# Fitting a nanobody to a bacterial nitroreductase family protein

A valine on one helix of the target, a bacterial nitroreductase family protein, sat surrounded by side chains from the starting nanobody's framework, CDR1 and CDR2. The nanobody also reached neighbouring loops and, through CDR3, a pair of glutamates. None of these binders was made or assayed; the structures and binding effects are all computed.

Target sequence: MNEVIKTIKKRRMTGKFKNSQLTDEQIIEIINAGQHAPSVQKQQAWNFTVIQDRELLNELSKESKLIGQKSDAEVIRKLNSKEDYHVFYNAPTVIIVSADKEAMMPEAECIAATQNMLLAAESMNIGACWISALEGLFNSHKGDEYRKKLNLGDNQIPQLAISLGHIESRPEKAYPRRNGKYKFIR

Starting nanobody: QVKLQQSGGGLVQPGGSLRLSCAASESIGISDFIGWYRQAPGNQRELVATINPFGILIYADSVKGRFTISRDNAKNTVYLQMNNLEPGDTAVYYCNLLRILLRGRILEYWGQGTQVTVSS

Folding the sequences together gives this model.
């Protein structure tokens, strides 16, 4: 089994990160992997905003949790009310992946880039976690305020985020994958 | 579509213990919470306990200290250990998987239900 397939199979989300910071070299290598994702008509519509400001990350988490506390779903309300829950899992680095406003397939391109970044981080023994918790904040009445704080301008639309850092812990075993979700037509 | 197969339940005296299990037919993802709700006759279905893959636990106040939720990720199975059962715990217990999707969408999947009766 080649190294790419091994990395794909072993990759797991990290839910607890060490406080120590990644180097710029590590972060740029991960971003560069995302930039090699396939792109519709070569638009390369992705944008990467790296946040290492602890106070800003804590503010984003707090504001996202306030939105989640108003959810129609009880589990989501209770989760976002837990004092020890941080939407980025206290990662020292978060990258917001945004699409150009005029992107043909903004979600697909940003997802493809993010998946490359997850695999690159795994191959470097760097912890990573896919983060979708900011969607509520950016779609709220505070959305424009935070787009300005993050220097996204009018032309960069947040799609998702990735937490990055050195691994403190993650689940001991990978979750089982589905069997039999394919067929051949011959 | 996720299928949730429940087992356990039954009749028990006050102060007794029961253990419920719920096996999911598919892998449980990072954004998933799996656990139990309960519904007594004439009442709304209420959250009892739920857990996600990182071990974040959510309990109803009425069961804290008496009930313990745990999971076996290799078997896609969660367990609810119910101790010091009270008559007020009598209900149908439903396994629930809540899956949080992109753009704030949610999906919920429910088990078939199992009766827990606490009576003298």
């Amino acid at each position: 089994m080649n190294e790419v397939i091994k990395t794909i199979k072993k990759r797991r989300m990290t839910g607890k990160f060490k406080n120590s910071q990644l180097t710029d070299e590590q972060i740029i290598e991960i971003i560069n992997a995302g930039q090699h994702a396939p792109s519709v008509q070569k638009q390369q519509a992705w944008n990467f905003t790296v946040i290492q400001d602890r106070e800003l990350l804590n503010e984003l988490s707090k504001e996202s949790k306030l939105i989640g506390q108003k959810s129609d779903a009880e589990v989501i309300r209770k989760l976002n009310s837990k004092e020890d829950y941080h939407v980025f899992y206290n990662a020292p680095t978060v990258i917001i992946v945004s699409a150009d406003k005029e992107a043909m397939m903004p979600e697909a391109e940003c997802i493809a880039a993010t998946q490359n970044m997850l695999l690159a981080a795994e191959s470097m023994n760097i912890g990573a976690c896919w983060i979708s918790a900011l969607e509520g904040l950016f779609n709220s009445h505070k959305g424009d305020e935070y787009r300005k704080k993050l220097n996204l301008g009018d032309n960069q639309i947040p799609q998702l985020a990735i937490s990055l850092g050195h691994i403190e812990s993650r689940p001991e075993k990978a979750y089982p994958r589905r069997n039999g979700k394919y067929k051949f037509i011959r | 579509q996720v299928k949730l197969q429940q087992s356990g339940g039954g009749l028990v005296q006050p102060g007794g213990s029961l253990r419920l299990s719920c096996a999911a037919s598919e892998s449980i993802g990072i954004s998933d919470f799996i656990g139990w709700y309960r519904q007594a006759p004439g009442n709304q279905r209420e959250l009892v306990a739920t857990i996600n893959p990182f071990g974040i636990l959510i309990y109803a106040d009425s069961v804290k200290g008496r009930f313990t939720i745990s999971r076996d990720n290799a078997k896609n199975t969660v367990y609810l250990q119910m101790n010091n059962l009270e008559p007020g715990d009598t209900a149908v217990y439903y396994c629930n998987l809540l899956r949080i999707l992109l753009r704030g969408r949610i999906l919920e999947y429910w088990g078939q239900g199992t009766q827990v009766t606490v009576s003298s």

Numbering is sequential along each chain, and every substitution is in the binder. The starting design served as the first lead.

## Candidate 1

R to K at position 103 changed a CDR3 residue that formed a salt bridge with target E107, packed against E135 and hydrogen-bonded to it through backbone. The substitution was predicted to preserve binding, and the lead stood. Lysine kept all these interactions, so either long cation seemed to serve.

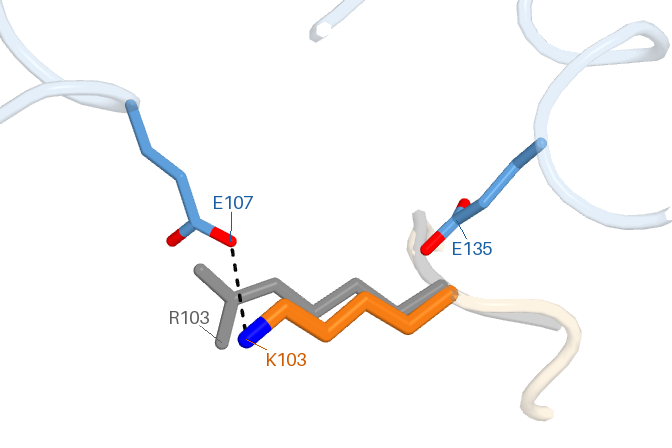
R to K at position 103 beside target E107 and E135, with the old side chain gray, the new one orange and target residues blue. Only one of the repeated predictions is pictured each time, with dashes for its possible hydrogen bonds; only those that persist from model to model count as bonds in the text.

## Candidate 2

I to S at position 30 in CDR1 came with I to V at position 58 in CDR2. The isoleucines had rested on target M13 and on K78 and L79, respectively. Predicted binding fell relative to the current lead. V58 kept its partners, but S30 made no steady contact, and binder I56 shifted from target L79 and K82 toward Y89. Lost hydrophobic surface at either position could have been responsible.

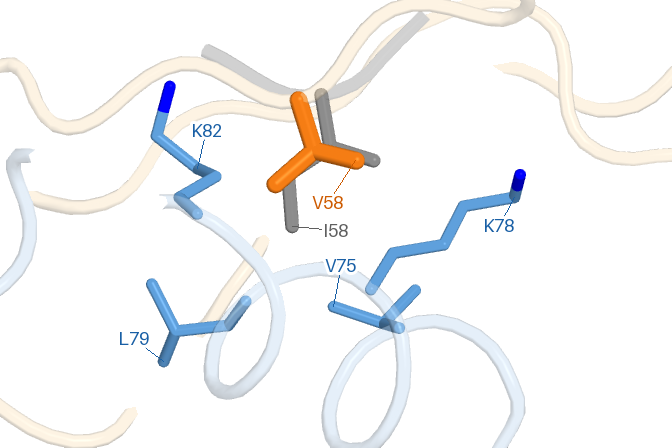
I to V at position 58, with target V75, K78, L79 and K82.

## Candidate 3

F to G at position 33 was paired with L to I at position 102. In CDR1, F33 had covered target V75 and L79; in CDR3, L102 had only grazed E107, I111, S132 and E135. The calculation suggested far poorer binding and found no reliable placement for the nanobody. Glycine probably left the helix uncovered and loosened the backbone, though the branching change at 102 may have contributed.

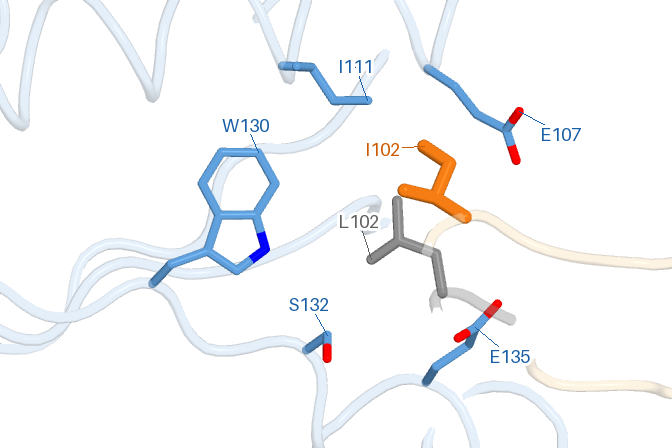
L to I at position 102, with target E107, I111, W130, S132 and E135.

## Candidate 4

F to V at position 33 accompanied T to F at position 50 in CDR2. Both original residues touched target V75, and F33 also reached L79. Swapping in the pair left a binder predicted to be about as good, and it was not kept. Both new side chains met V75, while V33 fell short of L79. The ring gained at 50 may have offset the ring lost at 33.

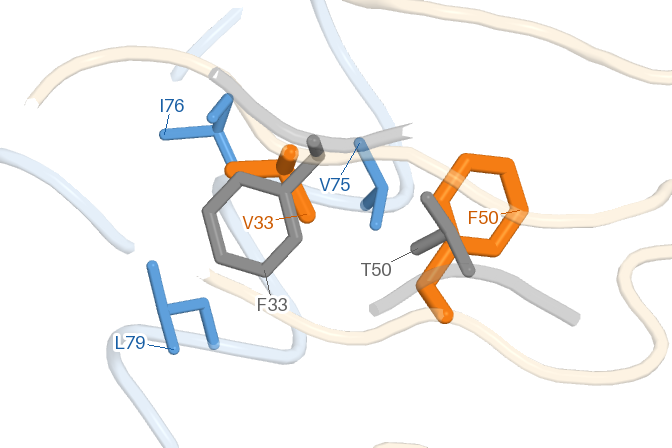
F to V at position 33 and T to F at position 50, with target V75, I76 and L79.

## Candidate 5

F to Y at position 54 and L to I at position 57 both altered CDR2. F54 had nestled among target M13, T14, G15, Y89, C129 and P171, while L57 made a backbone hydrogen bond with K82. Modelled affinity slipped. Y54 retained only M13, and I57 lost the hydrogen bond. The pocket may have lacked room for a hydroxyl, but the two effects could not be separated.

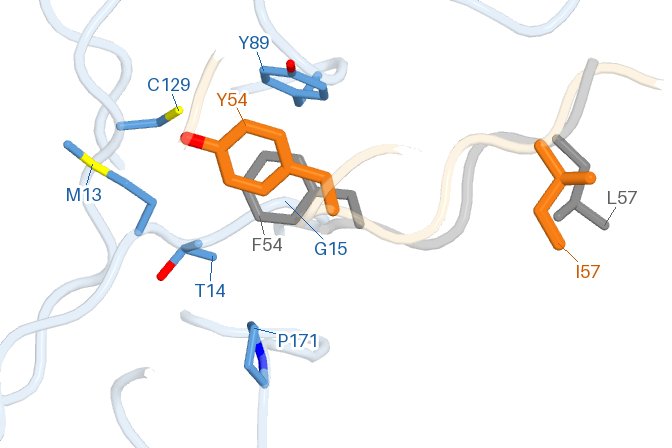
F to Y at position 54 and L to I at position 57, with target M13, T14, G15, Y89, C129 and P171.

## Candidate 6

S to L at position 27 in CDR1 was combined with G to N at position 104 in CDR3. S27 had hydrogen-bonded to the backbone of target P176, and G104 brushed E135. The variant was expected to bind on par with the current lead, which stayed. L27 lay against target Y175, P176 and R177, apparently trading a hydrogen bond for packing. N104 merely skimmed target I76, and binder R103 added a salt bridge to E135.

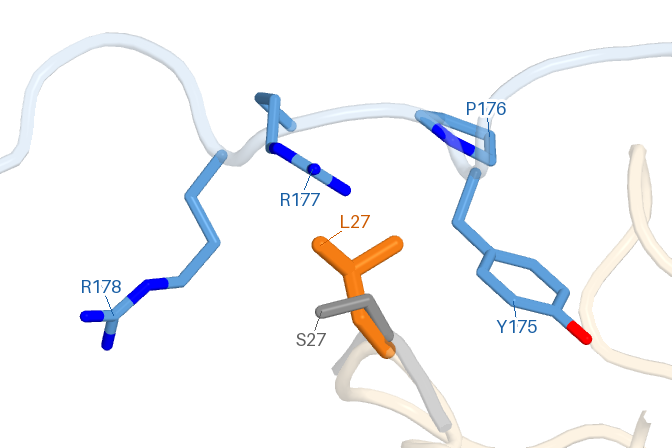
S to L at position 27, with target Y175, P176, R177 and R178.

## Candidate 7

Y to K at position 59 in CDR2 came with R to W at position 103. Y59 had no stable contact, whereas R103 engaged target E107 and E135. Together the substitutions were predicted to tighten binding, and this became the current lead.

W103 gave up the salt bridge but packed on target E107, I111 and E135 and hydrogen-bonded to the backbone of Q159. Binder L102 gained target W130 and binder I106 gained I76, while binder L47 and I56 lost E74 and L79, respectively. Since K59 also made no steady contact, the likelier explanation was the indole, whose broad face and NH could outweigh an ion pair. It was not tested alone.

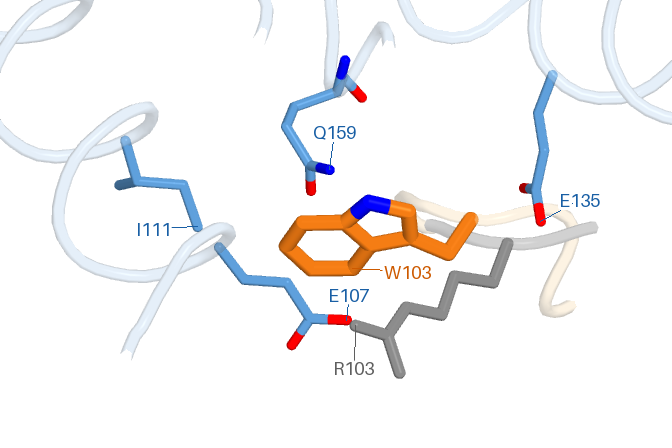
R to W at position 103, with target E107, I111, E135 and Q159.

## Candidate 8

P to L at position 53 in CDR2 was paired with W to V at position 103. In this lead P53 lightly touched target P171, and W103 spanned E107, I111, E135 and Q159. The computed effect on binding was unfavourable. L53 reached target Y175, but V103 held only E107. Valine was probably too short and could not donate a side-chain hydrogen bond, although losing proline's rigidity may also have mattered.

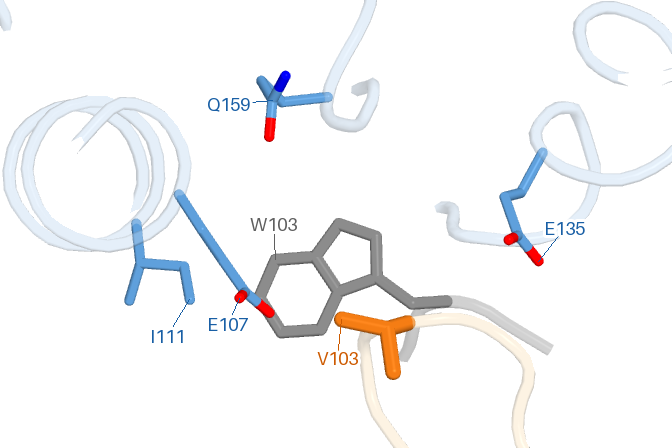
W to V at position 103, with target E107, I111, E135 and Q159.

## Candidate 9

L to I at position 98 changed a CDR3 residue resting on target I76. The model suggested poorer binding. I98 met target V75 instead, and binder L47 lost its own contact with V75. Moving the branch closer to the backbone apparently upset the fit around this helix.

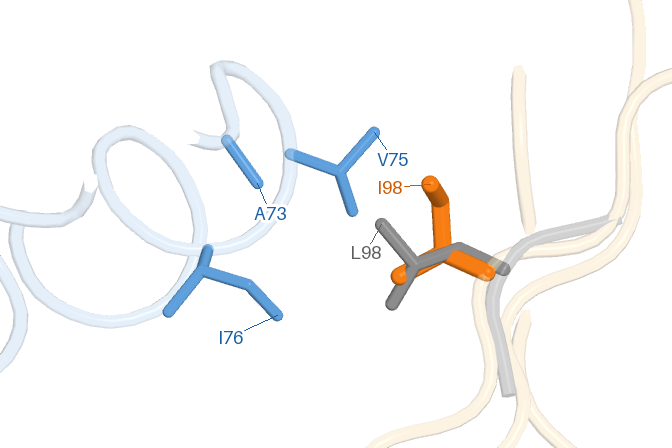
L to I at position 98, with target A73, V75 and I76.

## Candidate 10

I to V at position 30 accompanied L to R at position 101 in CDR3. I30 packed on target M13, and L101 just reached S132. The pair gave a weaker predicted binder. V30 still touched M13, R101 found no steady partner, and binder I106 lost target I76. Less bulk at 30 or a disturbed CDR3 could each account for the decline.

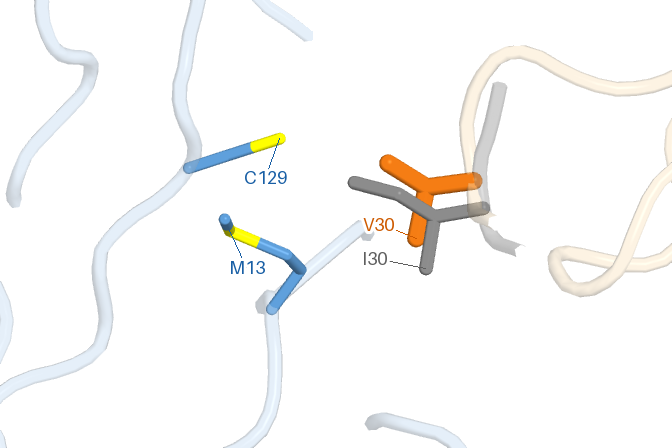
I to V at position 30, with target M13 and C129.

## Candidate 11

E to M at position 26 in CDR1 came with I to E at position 56 in CDR2. E26 was now only loosely touching target R178, while I56 packed on K82 and Y85. Predicted affinity dropped sharply, and no dependable complex emerged. Burying a carboxylate against the tyrosine and the lysine's aliphatic stem was plausibly costly, though removing the acid near R178 could have added to the loss.

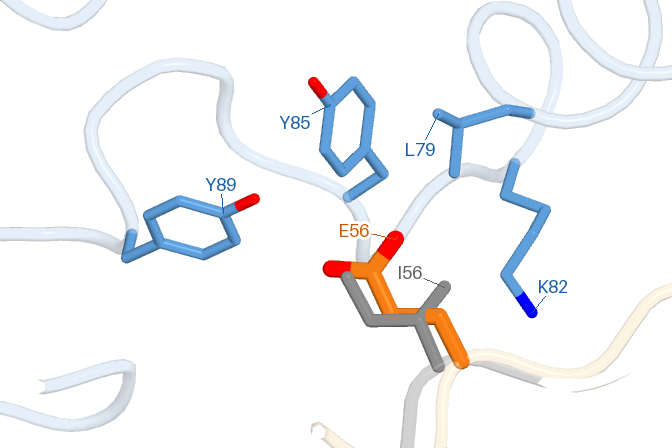
I to E at position 56, with target L79, K82, Y85 and Y89.

## Candidate 12

I to F at position 30 replaced a side chain whose partner was target M13. The variant was expected to bind more strongly and became the current lead. F30 kept M13 and extended to target C129 and W130. The ring seemed to fill a hydrophobic recess beyond isoleucine's reach, consistent with the poorer predictions for the pairs containing serine or valine here.

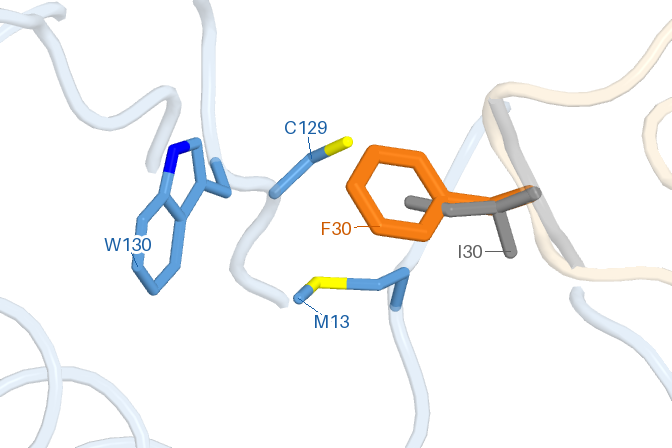
I to F at position 30, with target M13, C129 and W130.

## Candidate 13

S to N at position 31 in CDR1 was combined with K to Y at position 59, restoring the original tyrosine. Neither outgoing residue had a steady target contact. The substitutions were predicted to tighten binding, and both passed into the current lead.

Neither new residue settled on the target, so direct contacts did not explain the gain. Elsewhere, binder Y37 picked up target V75, binder L47 made a backbone hydrogen bond with E74, and binder I58 reached K82. Binder S27 lost its bond to target P176, and binder L102 left W130. The nanobody may have seated itself a little differently.

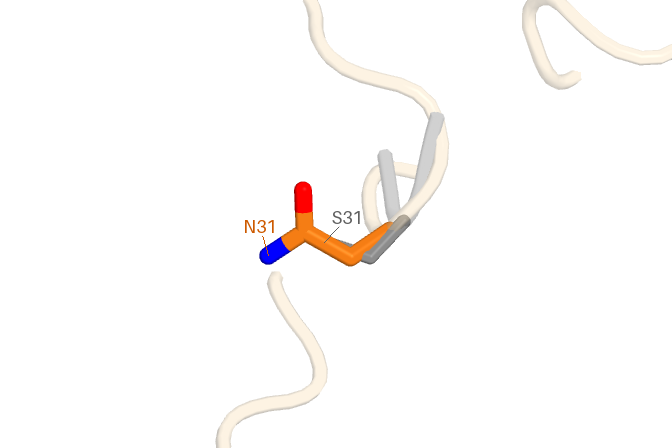
S to N at position 31, with no target residue near enough to draw.

## Candidate 14

F to L at position 54 removed the ring lying among target M13, T14, G15, Y89 and C129. Computed binding was reduced relative to the current lead. L54 kept only Y89, and the return of the binder's S27 and L102 contacts did not compensate. Taken with the tyrosine variant, this suggested a pocket suited to a flat, unsubstituted ring.

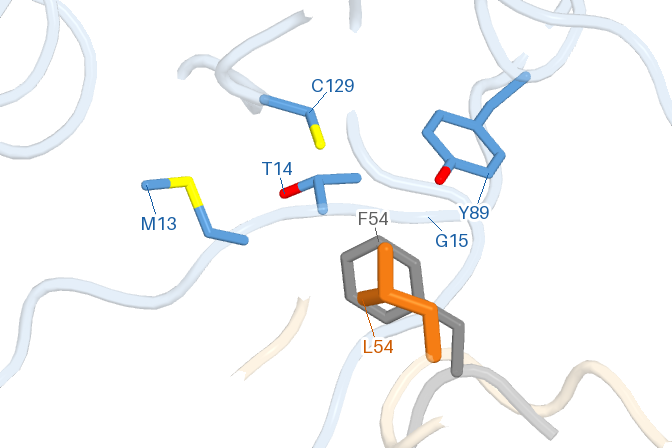
F to L at position 54, with target M13, T14, G15, Y89 and C129.

## Candidate 15

I to L at position 56 altered a residue that now touched target L79, K82 and Y85. The prediction pointed to poorer binding. L56 retained only Y85, and binder I58 lost target K82. With size and hydrophobicity essentially unchanged, isoleucine's shape was probably what mattered.

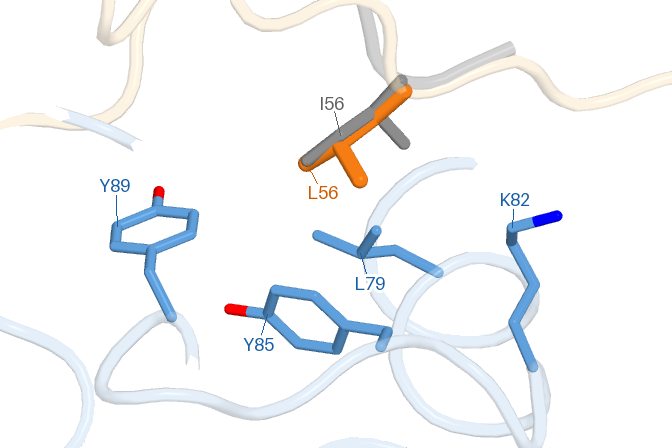
I to L at position 56, with target L79, K82, Y85 and Y89.

## Candidate 16

L to G at position 57 was paired with I to V at position 58. L57 supplied the backbone hydrogen bond to target K82, and I58 lay on K78, L79 and K82. The result was a much weaker predicted binder. Both positions kept their contacts, which left the size of the loss unexplained locally. However, binder Y37, L47 and I56 lost interactions with target V75, E74 and L79, respectively, despite scattered gains elsewhere. A more flexible CDR2 with less bulk may have braced the helix poorly.

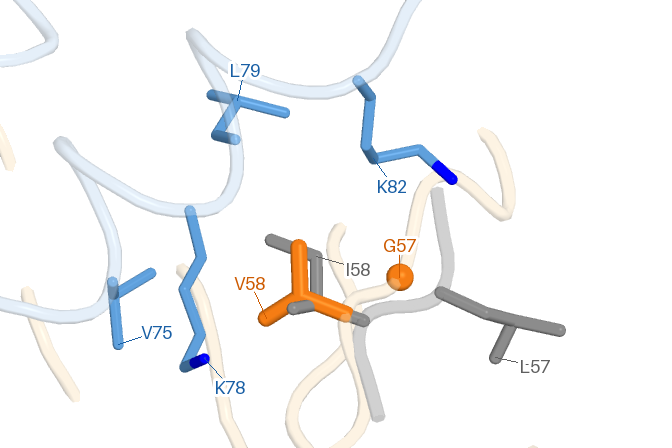
L to G at position 57 and I to V at position 58, with target V75, K78, L79 and K82.

## What the target wants from a binder

Candidate 13 was the best overall, with a confidently modelled interface and far better predicted binding than the start. It carried I to F at position 30, S to N at position 31 and R to W at position 103.

Final nanobody: QVKLQQSGGGLVQPGGSLRLSCAASESIGFNDFIGWYRQAPGNQRELVATINPFGILIYADSVKGRFTISRDNAKNTVYLQMNNLEPGDTAVYYCNLLRILLWGRILEYWGQGTQVTVSS

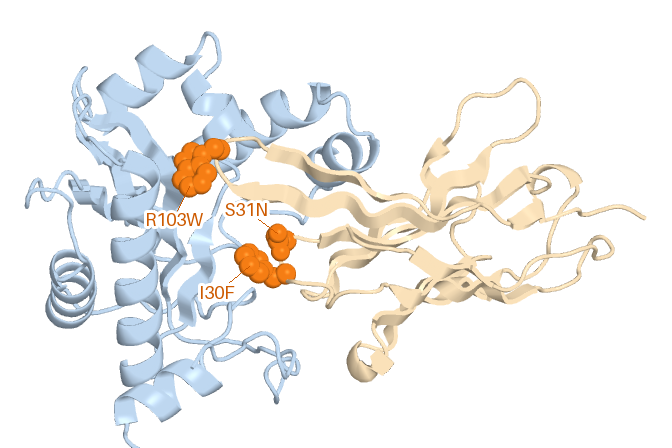
The final complex, with the target pale blue, the binder pale orange and side chains that differ from the start as orange spheres.

The predictions favoured shaped hydrophobic packing. Phenylalanine suited binder position 30, against target M13, C129 and W130, and position 54, in the adjoining pocket lined by Y89. The target helix from E74 to L79 was covered by binder F33, Y37, L47, T50, I58, L98, I100 and I106, with leucine preferred to isoleucine at 98. Binder position 56 favoured isoleucine against target L79, K82 and Y85, next to the backbone hydrogen bond from binder L57.

At binder position 103, the best designs placed tryptophan by target E107, I111 and Q159, so the nearby glutamates did not appear to demand a cation. Binder E26 paired with target R178 in the final model, and N31 with Y59 was favoured without steady contact.

The clearest changes to avoid, by these predictions, were leucine at binder position 54 or 56 and isoleucine at 98. Paired substitutions also cautioned against glycine at 33 or 57, an acid at 56, tyrosine at 54, and smaller side chains at 30, 58 or 103.